The target was a bacterial Sortilin N-terminal domain-containing protein, and the sequence used may be just one domain of it. The binding site consisted mostly of loops, rich in acidic and polar side chains, together with an arginine on a strand.

Target sequence: MGGLPTRRTVNGFAVNPENPKVMFAAMRDGLFRSADAGESWKPVAKEIKNMAAVAVNPKQTDEVYAASEDGTLYVSTDGGTTWTERR

The starting binder was a nanobody (VHH) of 125 residues: QVQLVETGGGLVQTGGSLRLSCKASGRIDDSYRMGWFRQAPGKERDFVAKISGSGDRTTYADSVKGRFTISRDNASNMVYLLMNNLKPEDTAVYYCAARDLSTLPRNPKNPYRYWGQGTQVTVSS

Modelled complex:
Amino acid sequence: MGGLPTRRTVNGFAVNPENPKVMFAAMRDGLFRSADAGESWKPVAKEIKNMAAVAVNPKQTDEVYAASEDGTLYVSTDGGTTWTERR
Amino acid sequence: QVQLVETGGGLVQTGGSLRLSCKASGRIDDSYRMGWFRQAPGKERDFVAKISGSGDRTTYADSVKGRFTISRDNASNMVYLLMNNLKPEDTAVYYCAARDLSTLPRNPKNPYRYWGQGTQVTVSS
Repeated sequence: MGGLPTRRTVNGFAVNPENPKVMFAAMRDGLFRSADAGESWKPVAKEIKNMAAVAVNPKQTDEVYAASEDGTLYVSTDGGTTWTERR
Repeated sequence: QVQLVETGGGLVQTGGSLRLSCKASGRIDDSYRMGWFRQAPGKERDFVAKISGSGDRTTYADSVKGRFTISRDNASNMVYLLMNNLKPEDTAVYYCAARDLSTLPRNPKNPYRYWGQGTQVTVSS
């Protein structure tokens, strides 16, 4: 599992239903994306920590939602390249 | 690297049908969302239809729902647009486009990286 912090709980997990090799993991250390079905991971949503949840809109799979433990909502509409706070 | 070539355009009367084809030179496997777009003279390019890599998810612009059908054959690297009940407002250059969902888009406003040259569809009264 390349690129995820070891010994950390994965708080949220989502798979893009349109391309199941694309996955997201929400962790205390941030939000992470895989494009190879979890073999390697890269951080996304620069400097966002304490992530509690992540979901892909099944009707609009470029829309990805992530939430921190404090309730702040972040949204990407481009499949995970850019993220904006929606609070 | 993907190259796309559209064929099947032409002149047709109102109410007629055409089937557009898009041949990809590279493999368009199930990571590629494929789309059809169109551009009428003096207008911006409009979304027409898109299809998921496996073919199980389709989306249409409201103006073409019920009249147009997008499909794909991954074994032959083909994408199709069946256009029925054509109207003069369907007159445009039609473009095939490809987006690899495994790759984050470089330009979020234009997420389709590969485009064909276009094929003209003209619908006469």

All structures and effects described here came from computational prediction, not measurement, and real binding may differ. Residues are numbered sequentially along each chain, not by an antibody scheme.

In the starting model, binder R33 in CDR1 formed salt bridges with target E18 and D62 and a hydrogen bond to T61. From CDR2, S52 and R57 lay against target E18, and R57 also reached P17 and the backbone of P58. In CDR3, R99 paired with target D62, while L101, S102 and L104 gathered around the target's own R33. This design was the first reference, and each round mutated the reference of the moment.

Round 1 tried S102W+P108N in CDR3, and computed binding fell sharply. Binder S102 had made a backbone hydrogen bond to target R33, and P108 had rested on target D78. The variant could not be placed reliably on the target. A bulky tryptophan may have crowded the backbone contact, but its effect could not be separated from that of replacing the proline.

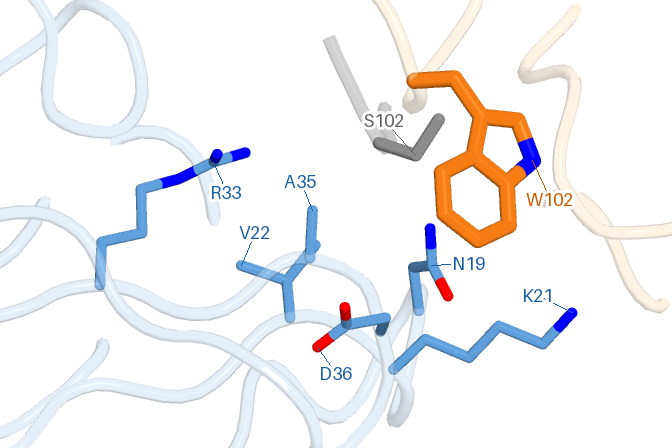
S102W overlaid on the earlier pose near target N19, V22, R33 and A35, with the old side chain gray, the new one orange and target residues blue. Each close-up shows one of several predicted models, with close polar atoms joined by dashes; some don't hold up in repeat predictions, and the text doesn't count them.

In round 2, L101R+L104E was predicted to diminish binding greatly. Binder L101 had packed against target E18 and N19 while its backbone bonded to R33, and L104 had covered target R33, G80 and T81. No dependable pose emerged. The new charges looked complementary to target E18 and R33, but the leucines probably served to cover the nonpolar parts of these residues, a job that charged groups do poorly.

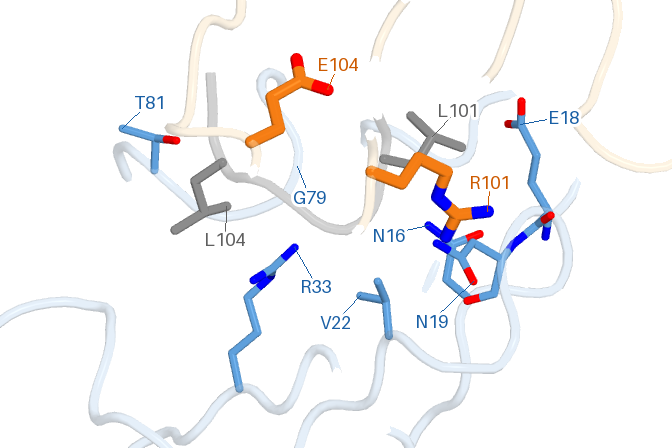
L101R+L104E overlaid on the earlier pose, with target E18, N19, R33 and T81.

Round 3 changed the same leucines with L101Q+L104Q, and computed binding again dropped steeply. No trustworthy arrangement replaced their contacts around target E18, N19 and R33. Because glutamine is neutral, charge alone was unlikely to explain the previous result. At least one of these positions seemed to need leucine's shape or hydrophobicity.

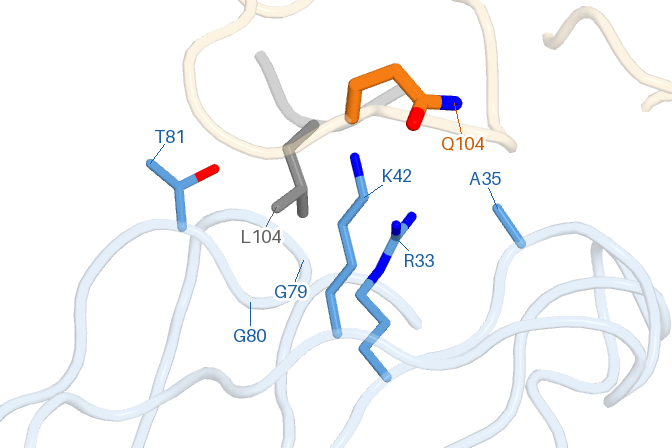
L104Q overlaid on the earlier pose, with target R33, G79, G80 and T81.

Round 4 brought S31N+S102T, which was predicted to boost binding. In CDR1, S31 had only grazed target N19, whereas the longer N31 hydrogen-bonded to both N19 and K21. Its neighbor, binder D30, gained a salt bridge with target K21. T102 kept the backbone bond to target R33, and its branched side chain may have steadied the loop. Either mutation could have contributed, and both entered the reference.

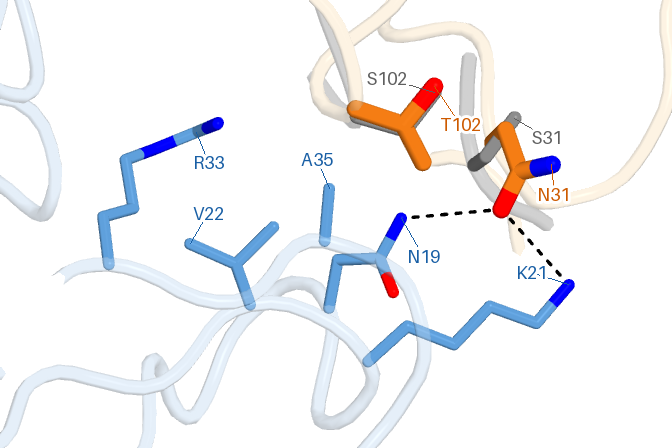
S31N+S102T beside target N19, K21, V22 and R33.

With T103K+P111L in round 5, computed binding went up. Binder position 103 only brushed target R33, as threonine or as lysine. P111 had made no lasting contact, but L111 lay against target D78. This added packing was the visible gain, although the lysine's share was not tested separately. The pair was carried forward.

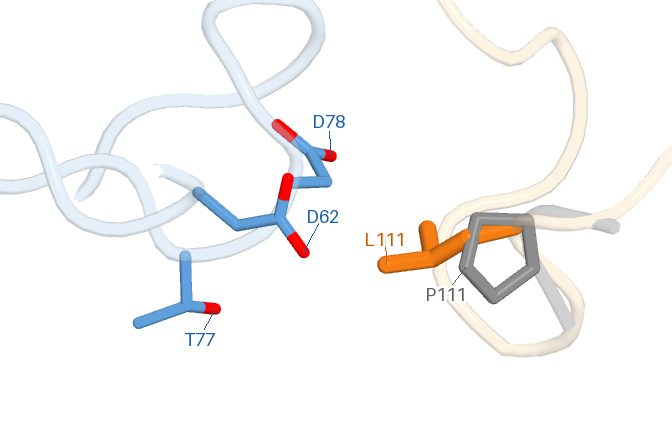
P111L with target D62, T77 and D78.

Round 6 tested L101N+T102W, and the prediction was for a large loss of binding. Both binder residues had held target R33 through backbone hydrogen bonds, and L101 had also packed on E18 and N19. The model found no convincing pose. As in earlier rounds, a polar residue at 101 or a tryptophan at 102 appeared to suit this stretch poorly, though neither was tried alone.

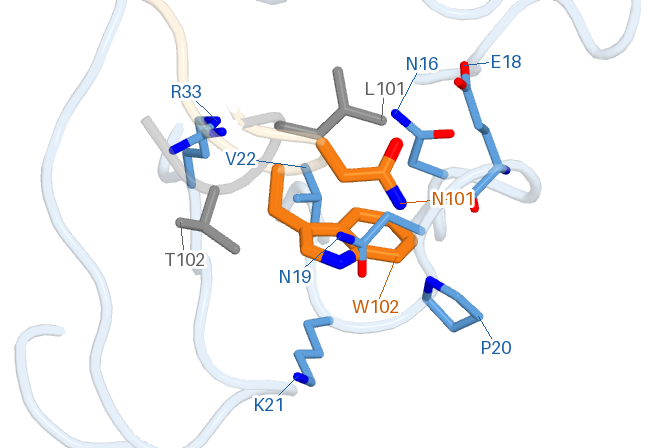
L101N+T102W overlaid on the earlier pose, with target E18, N19, V22 and R33.

In round 7, R106K+P108E raised computed binding. Binder R106 had lacked a stable contact, while K106 lightly touched target D78, T81 and T82. At 108, the proline's packing on target D78 gave way to a hydrogen bond from glutamate to T77. A lysine near an aspartate and a carboxylate near a threonine were both chemically reasonable, so the credit stayed shared. This variant became the reference.

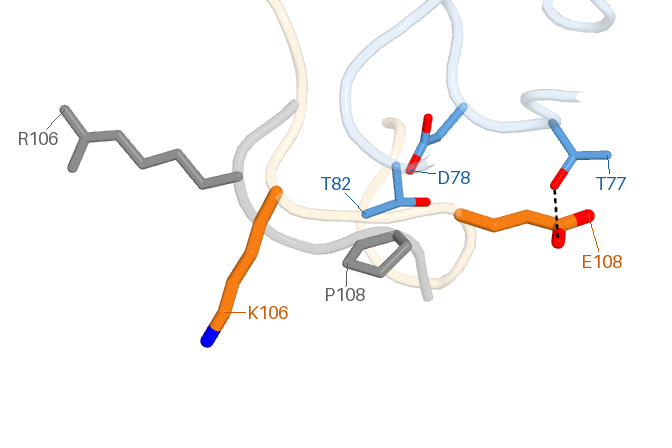
R106K+P108E next to target T77, D78 and T82.

Round 8, R99Q+K103Y, was predicted to diminish binding severely. Binder R99 had formed a salt bridge with target D62, which the neutral Q99 scarcely reached. Y103, like the lysine before it, made only glancing contact with target R33. The lost charge pair was the likelier cause, though the tyrosine could not be ruled out.

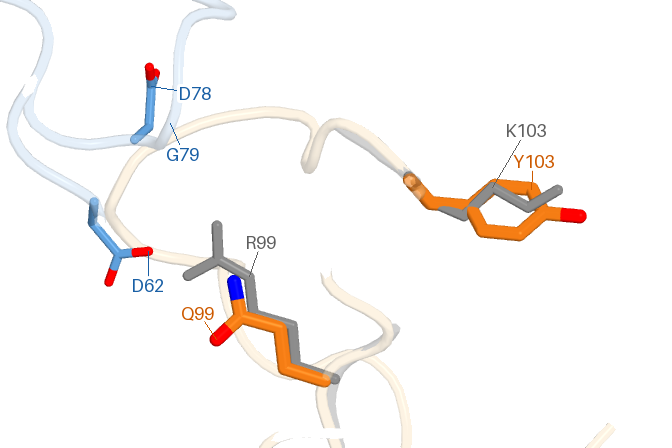
R99Q+K103Y with target D62, D78 and G79.

Computed binding went far down in round 9 with the binder mutations R33K+S52T. Binder R33 had linked target E18, T61 and D62, and S52 had sat against E18. The variant had no reliable pose. Lysine keeps the charge but lacks the broad guanidinium group that lets arginine engage several partners at once, which may have mattered here. The extra methyl group at 52 could also have crowded target E18.

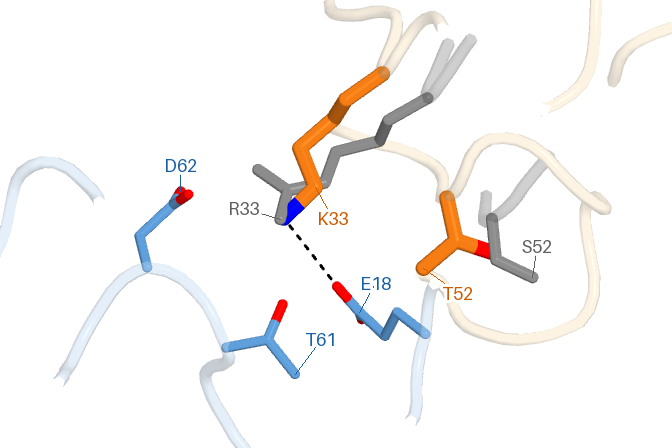
Binder R33K+S52T with target E18, T61 and D62.

Round 10 introduced N31R+N107G, and computed binding went down. Binder N31's hydrogen bonds to target N19 and K21 were replaced by a faint contact between R31 and N19, and the salt bridge from binder D30 to K21 disappeared. A positive side chain so close to a target lysine was plausibly unfavorable. G107 also gave up the marginal contact that N107 had made with target D78.

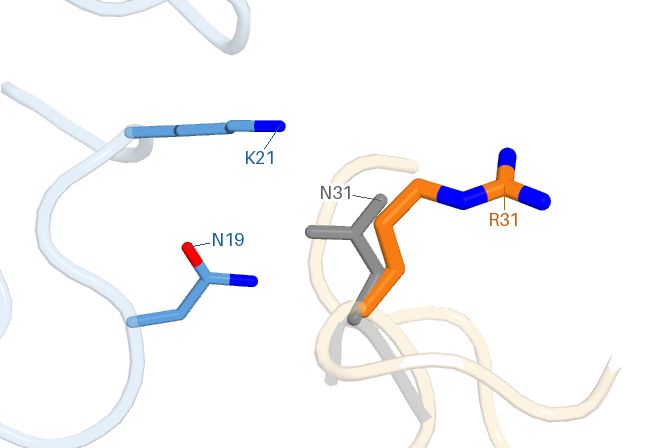
N31R beside target N19 and K21.

In round 11, S52I+E108T was predicted to diminish binding by a wide margin. Binder I52 still packed on target E18. T108 exchanged the bond to target T77 for hydrogen bonds to D78, including one through the backbone. Elsewhere, binder D30 lost its salt bridge with target K21. These contacts did not readily explain so large a drop, although the bulkier isoleucine may have shifted the binder.

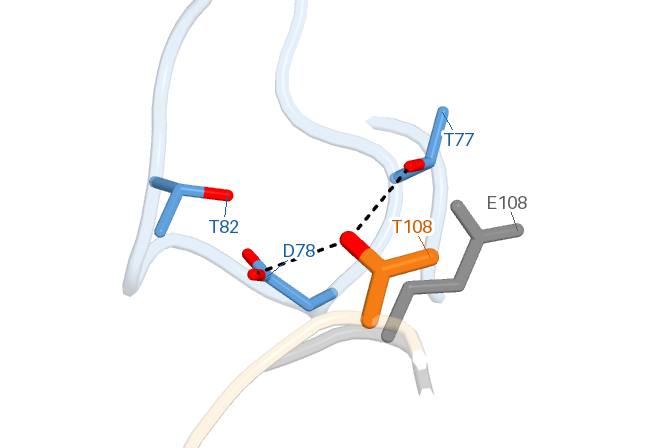
E108T with target T77, D78 and T82.

Round 12 combined S52R+L104F, and computed binding was much lower. In the reference, binder S52 lay against target E18 and L104 against target R33 and G80. With both enlarged, no credible pose remained. An arginine near E18 might have offered a salt bridge, but one or both positions apparently lacked room.

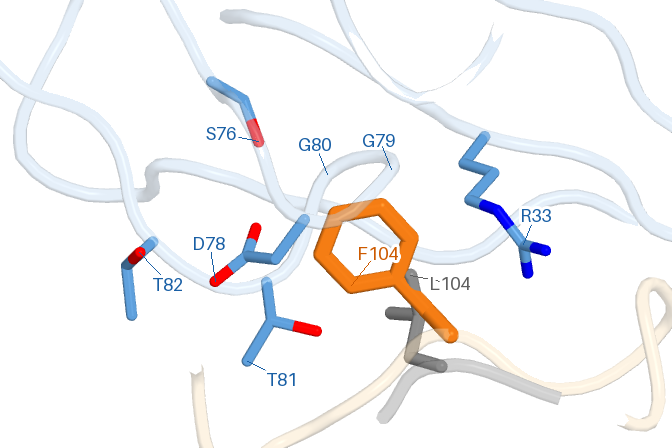
L104F overlaid on the earlier pose, with target R33, G79, G80 and T81.

D30N+L104V, in round 13, lowered computed binding steeply. Binder N30 lost the salt bridge with target K21 and only skimmed N19. The shorter V104 no longer packed on target R33 and G80, making just a light contact with T81. CDR3 seemed to resettle, since T102 and P105 lost their backbone bonds to target R33 and T81, respectively. A new bond from binder R99 to the backbone of target D78 and new packing of P105 on T81 did not compensate.

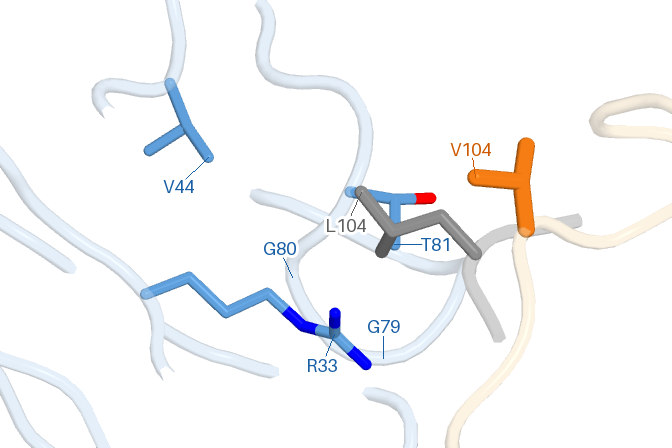
L104V among target R33, V44, G80 and T81.

Round 14 tried N107S+E108P, which left computed binding about unchanged. Binder S107 touched target D78 as lightly as the asparagine had. The restored P108 traded the hydrogen bond to target T77 for packing on D78. That bond therefore seemed dispensable, at least alongside S107. The reference was kept.

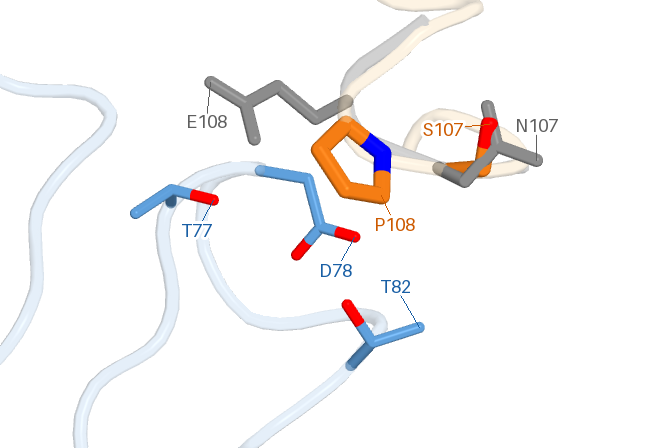
N107S+E108P with target T77, D78 and T82.

In round 15, L101I+L111F was predicted to diminish binding heavily. Binder L101 had contacted target E18, N19 and R33, and L111 had rested on D78, but the variant's placement was too uncertain to read. Both replacements were hydrophobic, so shape probably mattered. Isoleucine branches closer to the backbone than leucine, and phenylalanine is larger and flatter.

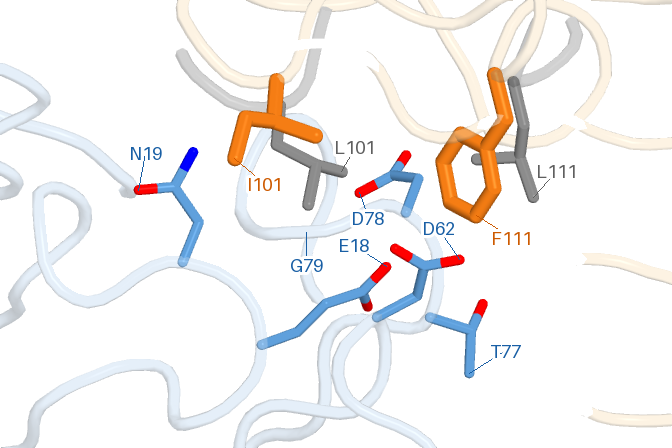
L101I+L111F overlaid on the earlier pose, with target E18, N19, T77 and D78.

Round 16 paired T102S+E108P, and computed binding declined. Binder S102 retained the backbone bond to target R33, and P108 again packed on D78 instead of bonding to T77. Since E108P had been tolerated in round 14, suspicion fell on the loss of threonine's methyl group. The contacts showed no reason for this, and N107S could have masked a cost in that round.

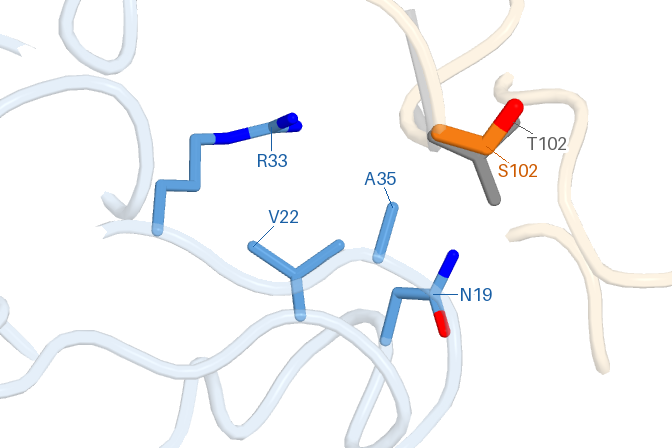
T102S near target N19, V22, R33 and A35.

The best design overall was the reference from round 7, carrying S31N+S102T+T103K+R106K+P108E+P111L. It had a confidently modelled interface and was predicted to bind far better than the start.

Final sequence: QVQLVETGGGLVQTGGSLRLSCKASGRIDDNYRMGWFRQAPGKERDFVAKISGSGDRTTYADSVKGRFTISRDNASNMVYLLMNNLKPEDTAVYYCAARDLTKLPKNEKNLYRYWGQGTQVTVSS

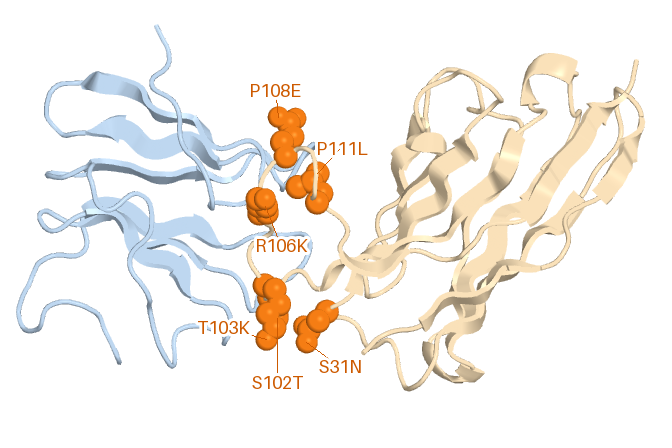
The whole final complex, with the target pale blue, the binder pale orange and the side chains that differ from the start as orange spheres.

Taken together, the predictions favored a binder that met the acidic patch of target E18 and D62 with arginines at 33 and 99, supported by binder R57 near E18 and P58 and by K50 bonding to target Q60. They favored binder D30 and N31 facing target K21 and N19, and a small serine at 52 against E18. Around target R33, the preferred arrangement was leucine at 101 and 104, with threonine at 102 preserving the backbone bond. Binder P105 and L111 covered target D78, while nearby 108 accepted glutamate or proline.

Because mutations came in pairs, these preferences remained inferences. The predictions argued against removing the charges at binder 30 or 99, shortening the arginine at 33, placing a positive charge at 31, and adding bulk at 52 or a large aromatic at 102. Most consistently, they disfavored variants that replaced L101 or L104, even with other hydrophobic residues.